Interviewer: The target is a group III truncated hemoglobin from Derxia.

Target sequence: MTEQLSLVEAARAARVTEAQLEALVRDFYDRARTEPVLGPIFADLIHDFEAHVVHMTDFWSRLVLGTDRYHRCVVSPHMGGRFAPEHFDRWLAVLEQSAVAVLGEHAELVIDPAQQMTHGFKRALTPPPAL

Starting minibinder: SESLKERIIRYFREMKEELKRLREENREKMSEEILKEFKEAIDKLEEFIKEIEEEELDLSYYFYMQYKAEKLYANAKRKLKEIQ

Predicted complex (target, then binder):
């Protein structure tokens, strides 16, 4: 069984819902909006907040519930220049707060994949040592 | 300095090239199942690199690609480790 199928099975057993995932996304952005580093970045990059909430809810729904509504979005601002590895630590810390607040005992269903994504992204941002 | 986009492409290329090297070095020991896992991981990494090079993608899609790439890469390496 793949790790994603195990996550989906655990989330279904825990009765995680689309409404909870939307609440997670909204709670995250409420907190991130006032975070001193992330807030200005997201204010510059997010132009249609309600569309962004739908997009990110679909993202989490695909990962956690196994749905298929999430697709890449080619209209978003370029990822470049504004993000550094330490920004992802802040992102993860805020997400963990929201996951606990919204999902309680089931917060690990979001926190575990988020930790994996953040770790991989930081590795991508750090050049390998010279030979 | 190297942009985030360029760093992600290099990271995916490094993962892809490592898998290709491991496949070449261990081909005689690899079952058809393991060769298939390596091919799937390599092909997906090539697909992701191509998408990043050809389009402007939102941050969440880069997270999605990273998550999928790491899972495929780790699975292929795990399968190889099980025969060593």
């Amino acid at each position: 069984m793949t790790e994603q199928l195990s996550l989906v099975e655990a989330a279904r057993a825990a009765r995680v819902t689309e409404a909870q995932l939307e609440a997670l996304v909204r709670d995250f952005y409420d907190r991130a909006r006032t975070e001193p580093v992330l807030g200005p970045i997201f204010a510059d990059l997010i132009h249609d907040f309600e569309a962004h909430v739908v997009h990110m809810t679909d993202f989490w729904s695909r990962l956690v519930l196994g749905t298929d509504r999430y697709h890449r979005c080619v209209v978003s601002p370029h990822m470049g220049g504004r993000f550094a590895p330490e920004h992802f630590d802040r992102w993860l810390a805020v997400l963990e707060q929201s996951a606990v607040a919204v999902l309680g005992e089931h917060a690990e269903l979001v926190i575990d994949p988020a930790q994996q994504m953040t770790h991989g992204f930081k590795r991508a941002l750090t050049p390998p040592p010279a030979l | 300095s190297e942009s985030l986009k360029e760093r992600i492409i290099r990271y995916f290329r490094e993962m892809k090239e490592e898998l290709k090297r491991l496949r070449e070095e261990n081909r005689e020991k690899m079952s058809e199942e393991i060769l298939k896992e390596f091919k799937e991981a390599i092909d997906k990494l090539e697909e992701f690199i191509k998408e990043i090079e050809e389009e402007e993608l939102d941050l969440s899609y880069y997270f999605y690609m990273q998550y999928k790439a790491e899972k495929l890469y780790a699975n292929a390496k795990r399968k190889l480790k099980e025969i060593q």

Designer: All structures and binding effects here are model predictions, so experiments might show something different.

Interviewer: I'm tempted to drop the binder mutant with L57→V and D58→E. Would I miss a better predicted binder?

Designer: Yes, it's predicted to bind better and becomes the parent. The starting design has no reliable docked position. Now, in the binder's loop, V57 grazes target R72 and C73, while E58 hydrogen-bonds to target H55 and Y70 and pairs backbones with C73. Glutamate's extra reach may help, but neither mutation appears alone.

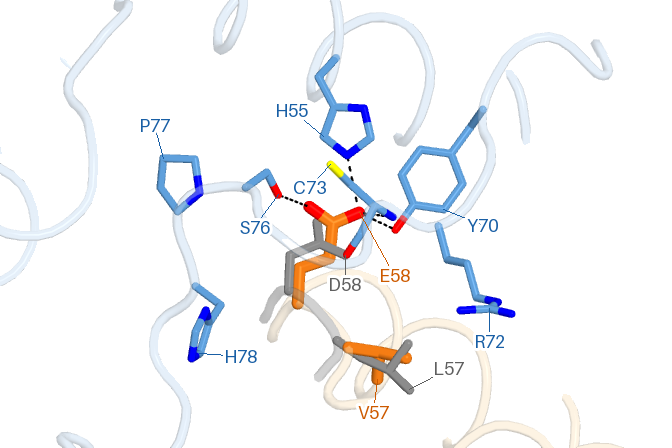
D58→E and L57→V near target H55, Y70, R72 and C73, with old side chains gray, new ones orange and target residues blue. The close-ups each come from a single predicted structure, whose polar contacts are dashed; a bond that most other predictions lack is treated as absent in the text.

Interviewer: Relative to the parent, would Y11→L with Y61→H raise or lower predicted binding?

Designer: Lower it, most likely. In the parent, helix 1's Y11 rests on target A124, and helix 3's Y61 lies against target Y70 and R72. The mutant has no dependable placement, perhaps because the smaller side chains cover less surface.

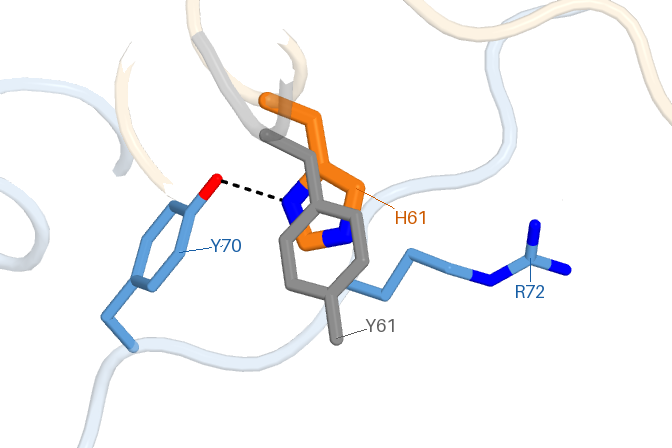
Y61→H beside target Y70 and R72.

Interviewer: True or false: F63→M would outperform the parent in predicted binding.

Designer: True, and it's carried forward. In helix 3, F63 touches target F88, M117 and F121. Methionine keeps these and reaches W91, suggesting that a flexible chain fits this hydrophobic pocket better than a rigid ring.

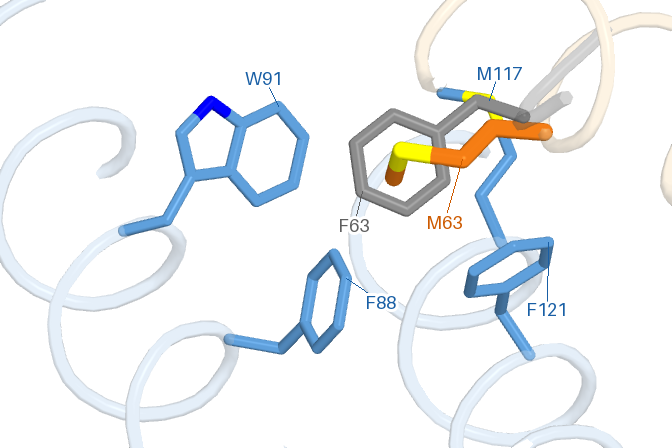
F63→M among target F88, W91, M117 and F121.

Interviewer: Would dropping K36→I with E70→H cost me a better candidate?

Designer: No, predicted binding is about the same, so the parent stays. Position 36 in helix 2 makes no lasting target contact either way. Histidine loses E70's salt bridge to target R123, while binder E51 gains one to target R72, possibly compensating.

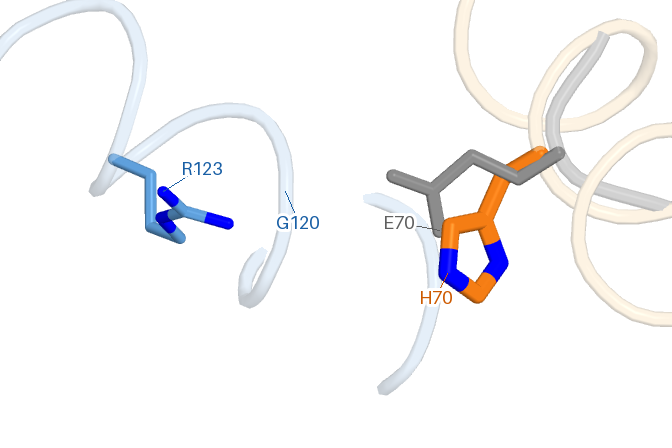
E70→H near target G120 and R123.

Interviewer: Should E56→Y with E58→A raise or lower predicted binding?

Designer: Neither, so we keep the parent. Both loop positions retain their backbone hydrogen bonds, to target V75 and C73 respectively. Alanine gives up E58's bonds to target H55 and Y70, but Y56 adds packing against V75 and P77, and other binder residues gain contacts along target Y70 to R72. Gains may offset losses.

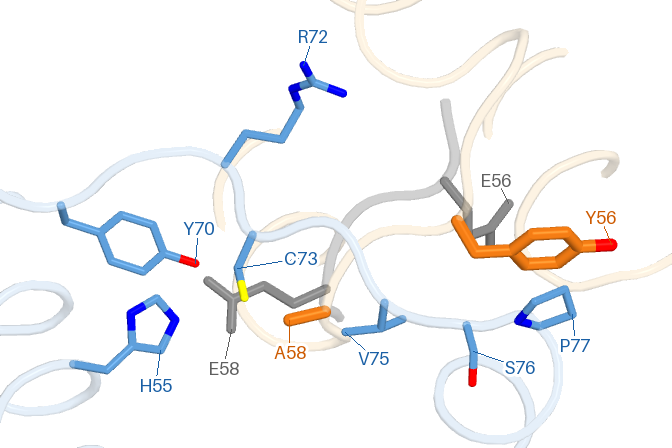
E58→A and E56→Y near target H55, Y70, C73, V75 and P77.

Interviewer: True or false: R78→N would beat the parent.

Designer: False, they're predicted to tie, and R78 stays. Neither side chain at this helix 3 position engages the target consistently.

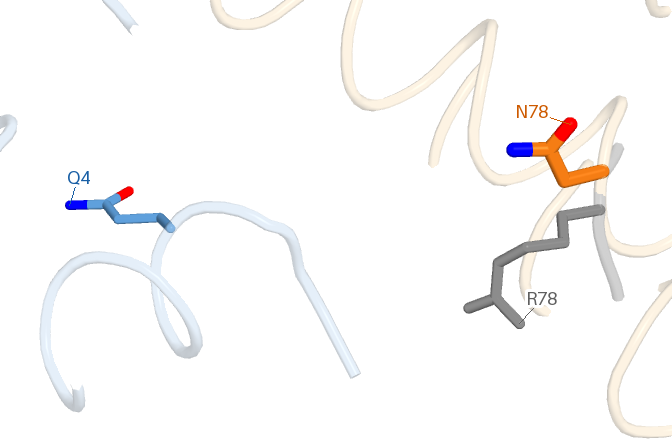
R78→N with target Q4.

Interviewer: Would I miss anything by skipping E37→Q?

Designer: No, it's expected to bind much like the parent, which stays. This helix 2 position has no persistent target contact, with or without its charge.

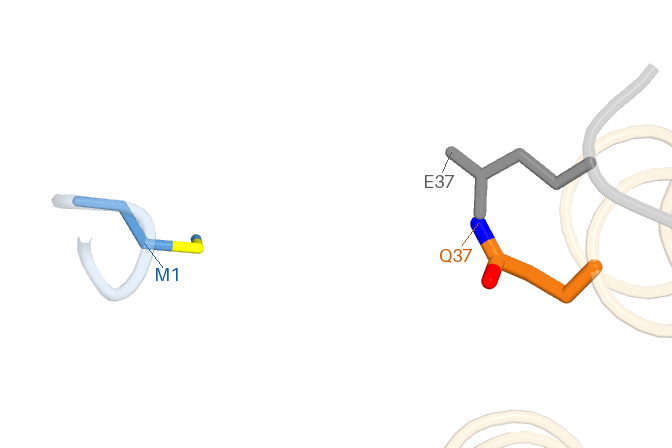
E37→Q with target M1.

Interviewer: Which way would Y11→D with E51→W move predicted binding?

Designer: Sharply down, the predictions say. In this parent, Y11 hydrogen-bonds to target R123, and helix 2's E51 only brushes target R72. The mutant has no convincing docked arrangement. Aspartate may be too short or tryptophan too bulky; I can't separate them.

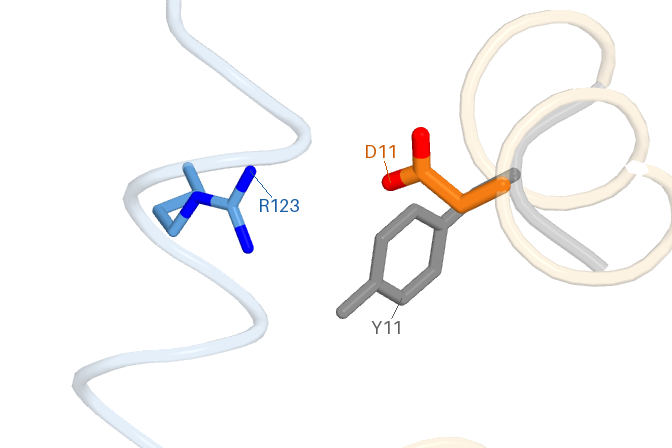
Y11→D beside target R123.

Interviewer: True or false: E58→S with M63→F would outperform the parent.

Designer: False, it's predicted to do far worse, with no trustworthy binding position. Serine is probably too short to copy E58's bonds to target H55 and Y70, and phenylalanine undoes the earlier gain at 63. An earlier parent docks with F63, so that reversal alone may not be the whole explanation.

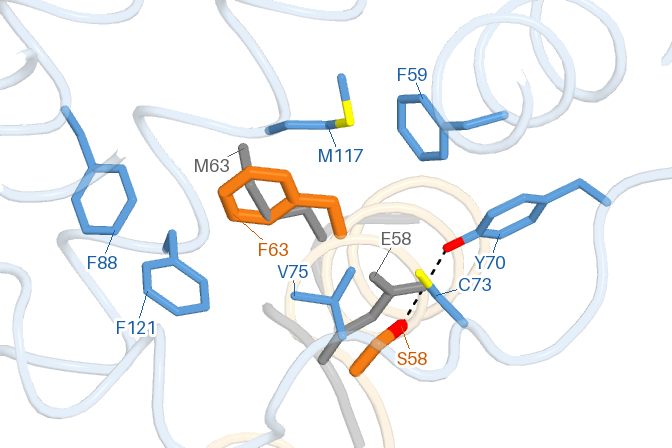
E58→S and M63→F near target Y70, C73, F88, M117 and F121.

Interviewer: I'm inclined to drop I8→L with E58→L. Would I lose an improvement?

Designer: No, drop it; predicted binding declines and the docking becomes uncertain. Helix 1's I8 sits against target F121, where different branching could alter the fit. Leucine at 58 puts nonpolar bulk where glutamate bonds to target H55 and Y70. Either could matter.

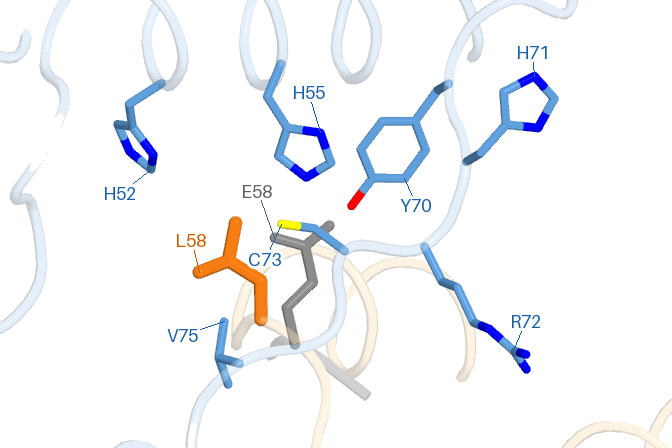
E58→L near target H55, Y70 and C73.

Interviewer: Would L4→M with M65→L raise or lower predicted binding?

Designer: Raise it, most likely, making this the new parent. In helix 1, M4 touches target F121 and L125 just as leucine does, and position 65 stays off the interface. Elsewhere, binder I8 gains contact with target L125, Y64 with target F59, and Q66 with the target's F121 backbone. The binder may seat better, though the mutated residues' own contacts don't explain why.

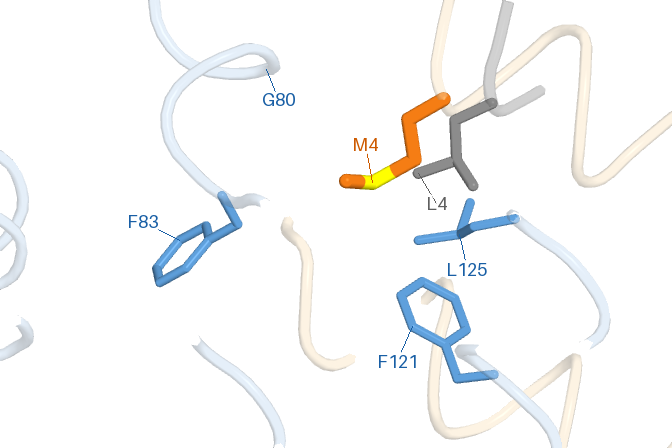
L4→M near target F83, F121 and L125.

Interviewer: True or false: Y61→L with Y64→K would beat this parent.

Designer: False, predicted binding is much weaker, and no clear placement emerges. Y61 lies along target Y70 and R72. Y64, a helical turn away, nestles against target F59, R62, L63 and Y70 and hydrogen-bonds to R62. Both rings go, and lysine could repel that arginine.

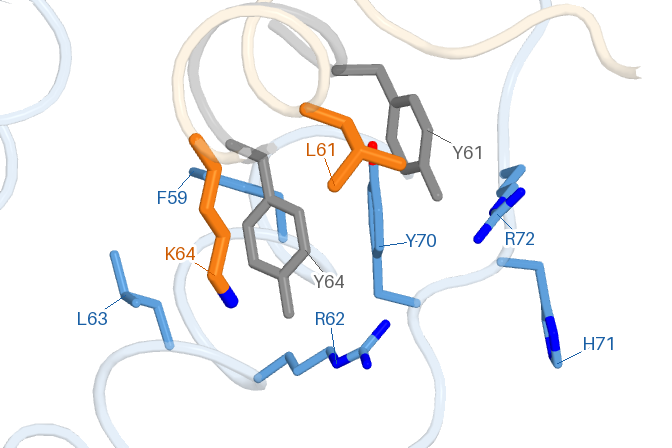
Y64→K and Y61→L near target F59, R62, L63, Y70 and R72.

Interviewer: Would leaving out Y67→T mean missing a better predicted binder?

Designer: No, predicted binding falls steeply, and the mutant finds no reliable position. Helix 3's Y67 spans target L63, P113, Q116 and M117. Threonine keeps a hydroxyl but probably cannot fill that space. Here the loss belongs to a single mutation.

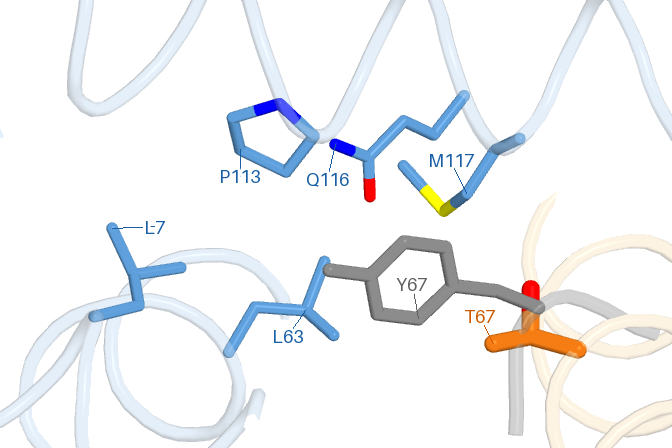
Y67→T among target L63, P113, Q116 and M117.

Interviewer: Does E70→R raise or lower predicted binding?

Designer: Neither, so E70 stays. Arginine trades the salt bridge to target R123 for contact with target G120, and contacts from binder I8 and Q66 shift. Together with the histidine mutant, this suggests the bridge is dispensable.

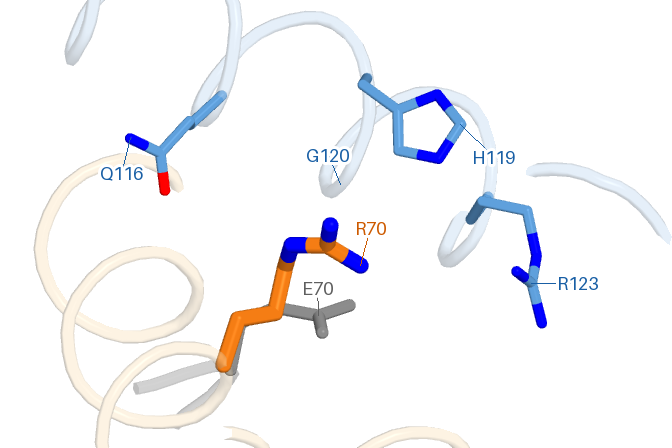
E70→R near target G120 and R123.

Interviewer: True or false: E55→L with E58→F would outperform the parent.

Designer: False, it's predicted to fall far short, with no secure docking. In the loop, E55 forms a salt bridge with target R72 and touches V74, while E58 bonds to target H55 and Y70. Hydrophobic replacements can't make those polar interactions, and phenylalanine may crowd the site.

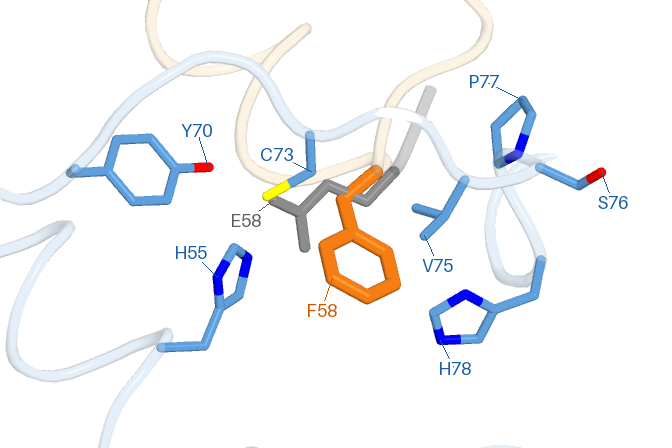
E58→F near target H55, Y70 and C73.

Interviewer: Suppose I drop Y61→E with Y64→Q. Do I miss a better candidate?

Designer: No, it's predicted to bind far worse, without a credible placement. Glutamate could in principle pair with target R72, and glutamine with target R62, but neither offers tyrosine's broad face. I infer that aromatic packing matters in at least one of these positions.

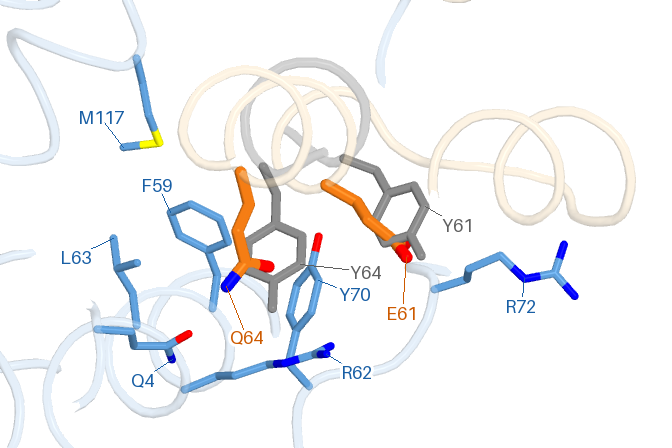
Y64→Q and Y61→E near target F59, R62, L63, Y70 and R72.

Interviewer: Relative to the parent, would Q66→N raise or lower predicted binding?

Designer: Raise it, most likely, and it becomes the parent. In helix 3, Q66 hydrogen-bonds to the backbone of target G120 and F121. Asparagine keeps the G120 bond and still touches F121. Binder E70 now meets G120, and K71 gains a salt bridge to target E3, so the shorter amide may let the helix settle closer.

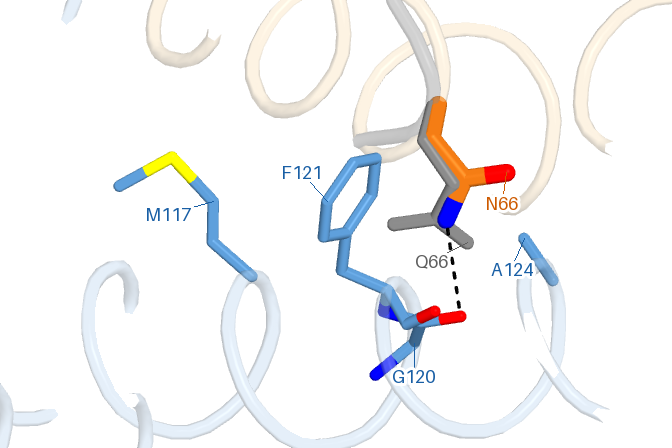
Q66→N beside target G120 and F121.

Interviewer: True or false: S60→L with Y62→K would outperform that parent.

Designer: True, by prediction, and both helix 3 mutations are kept. Leucine loses serine's hydrogen bond to target Y70 but offers more nonpolar surface to M56 and F59. Lysine, like the tyrosine, leans on target F121. Binder E51 gains packing against target R72, though L59 leaves target F88 and K68 approaches the like-charged target R62. Better hydrophobic filling is plausible, but neither mutation is isolated.

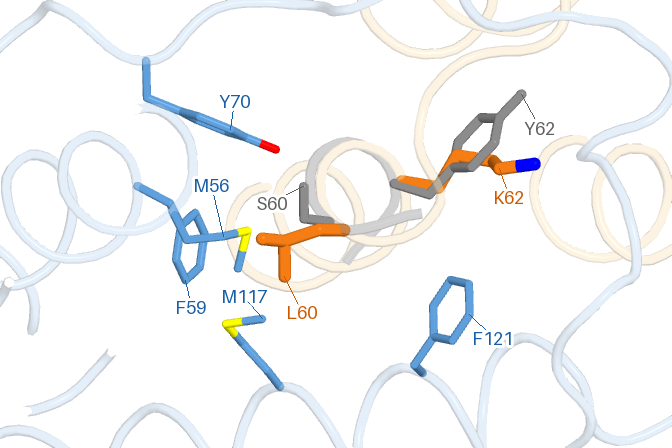
S60→L and Y62→K near target M56, F59, Y70 and F121.

Interviewer: Which design comes out best overall?

Designer: That last mutant, with a confidently modelled interface and far better predicted binding than the start. It carries L4→M, L57→V, D58→E, S60→L, Y62→K, F63→M, M65→L and Q66→N.

Final sequence: SESMKERIIRYFREMKEELKRLREENREKMSEEILKEFKEAIDKLEEFIKEIEEEEVELLYKMYLNYKAEKLYANAKRKLKEIQ

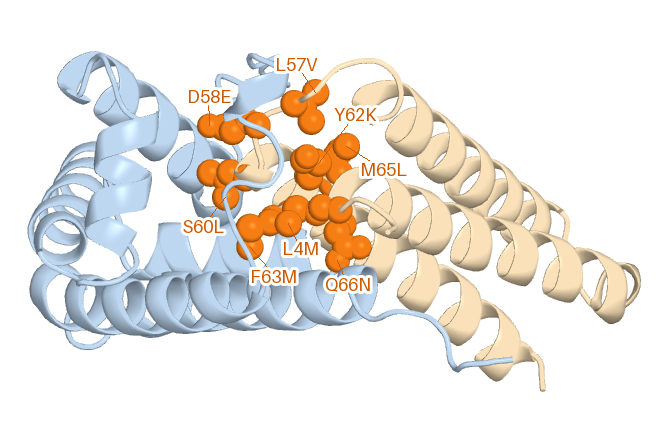
The final complex, with the target pale blue, the binder pale orange and side chains that differ from the start as orange spheres.

Interviewer: What does this target want from a binder?

Designer: The predictions favor a largely hydrophobic helix 3 face: leucine at 60 against target M56 and F59, flexible methionine at 63 by target F121, and tyrosines at 61, 64 and 67, with the clearest evidence for Y67. At 66, they prefer a short amide bonding to the target's G120 backbone. Helix 1 adds M4, I8 and Y11 over target F121, A124 and L125.

In the loop, they favor backbone pairing from 56 and 58 to target V75 and C73, with E55 facing target R72 and E58 reaching target H55 and Y70. Alanine at 58 is tolerated alongside Y56, so glutamate isn't indispensable.

They argue against replacing the tyrosines at 11, 61, 64 and 67 or putting bulky hydrophobic residues at 58, though most of that evidence comes from paired mutations. The changes tried at 36, 37, 70 and 78 leave predicted binding about the same.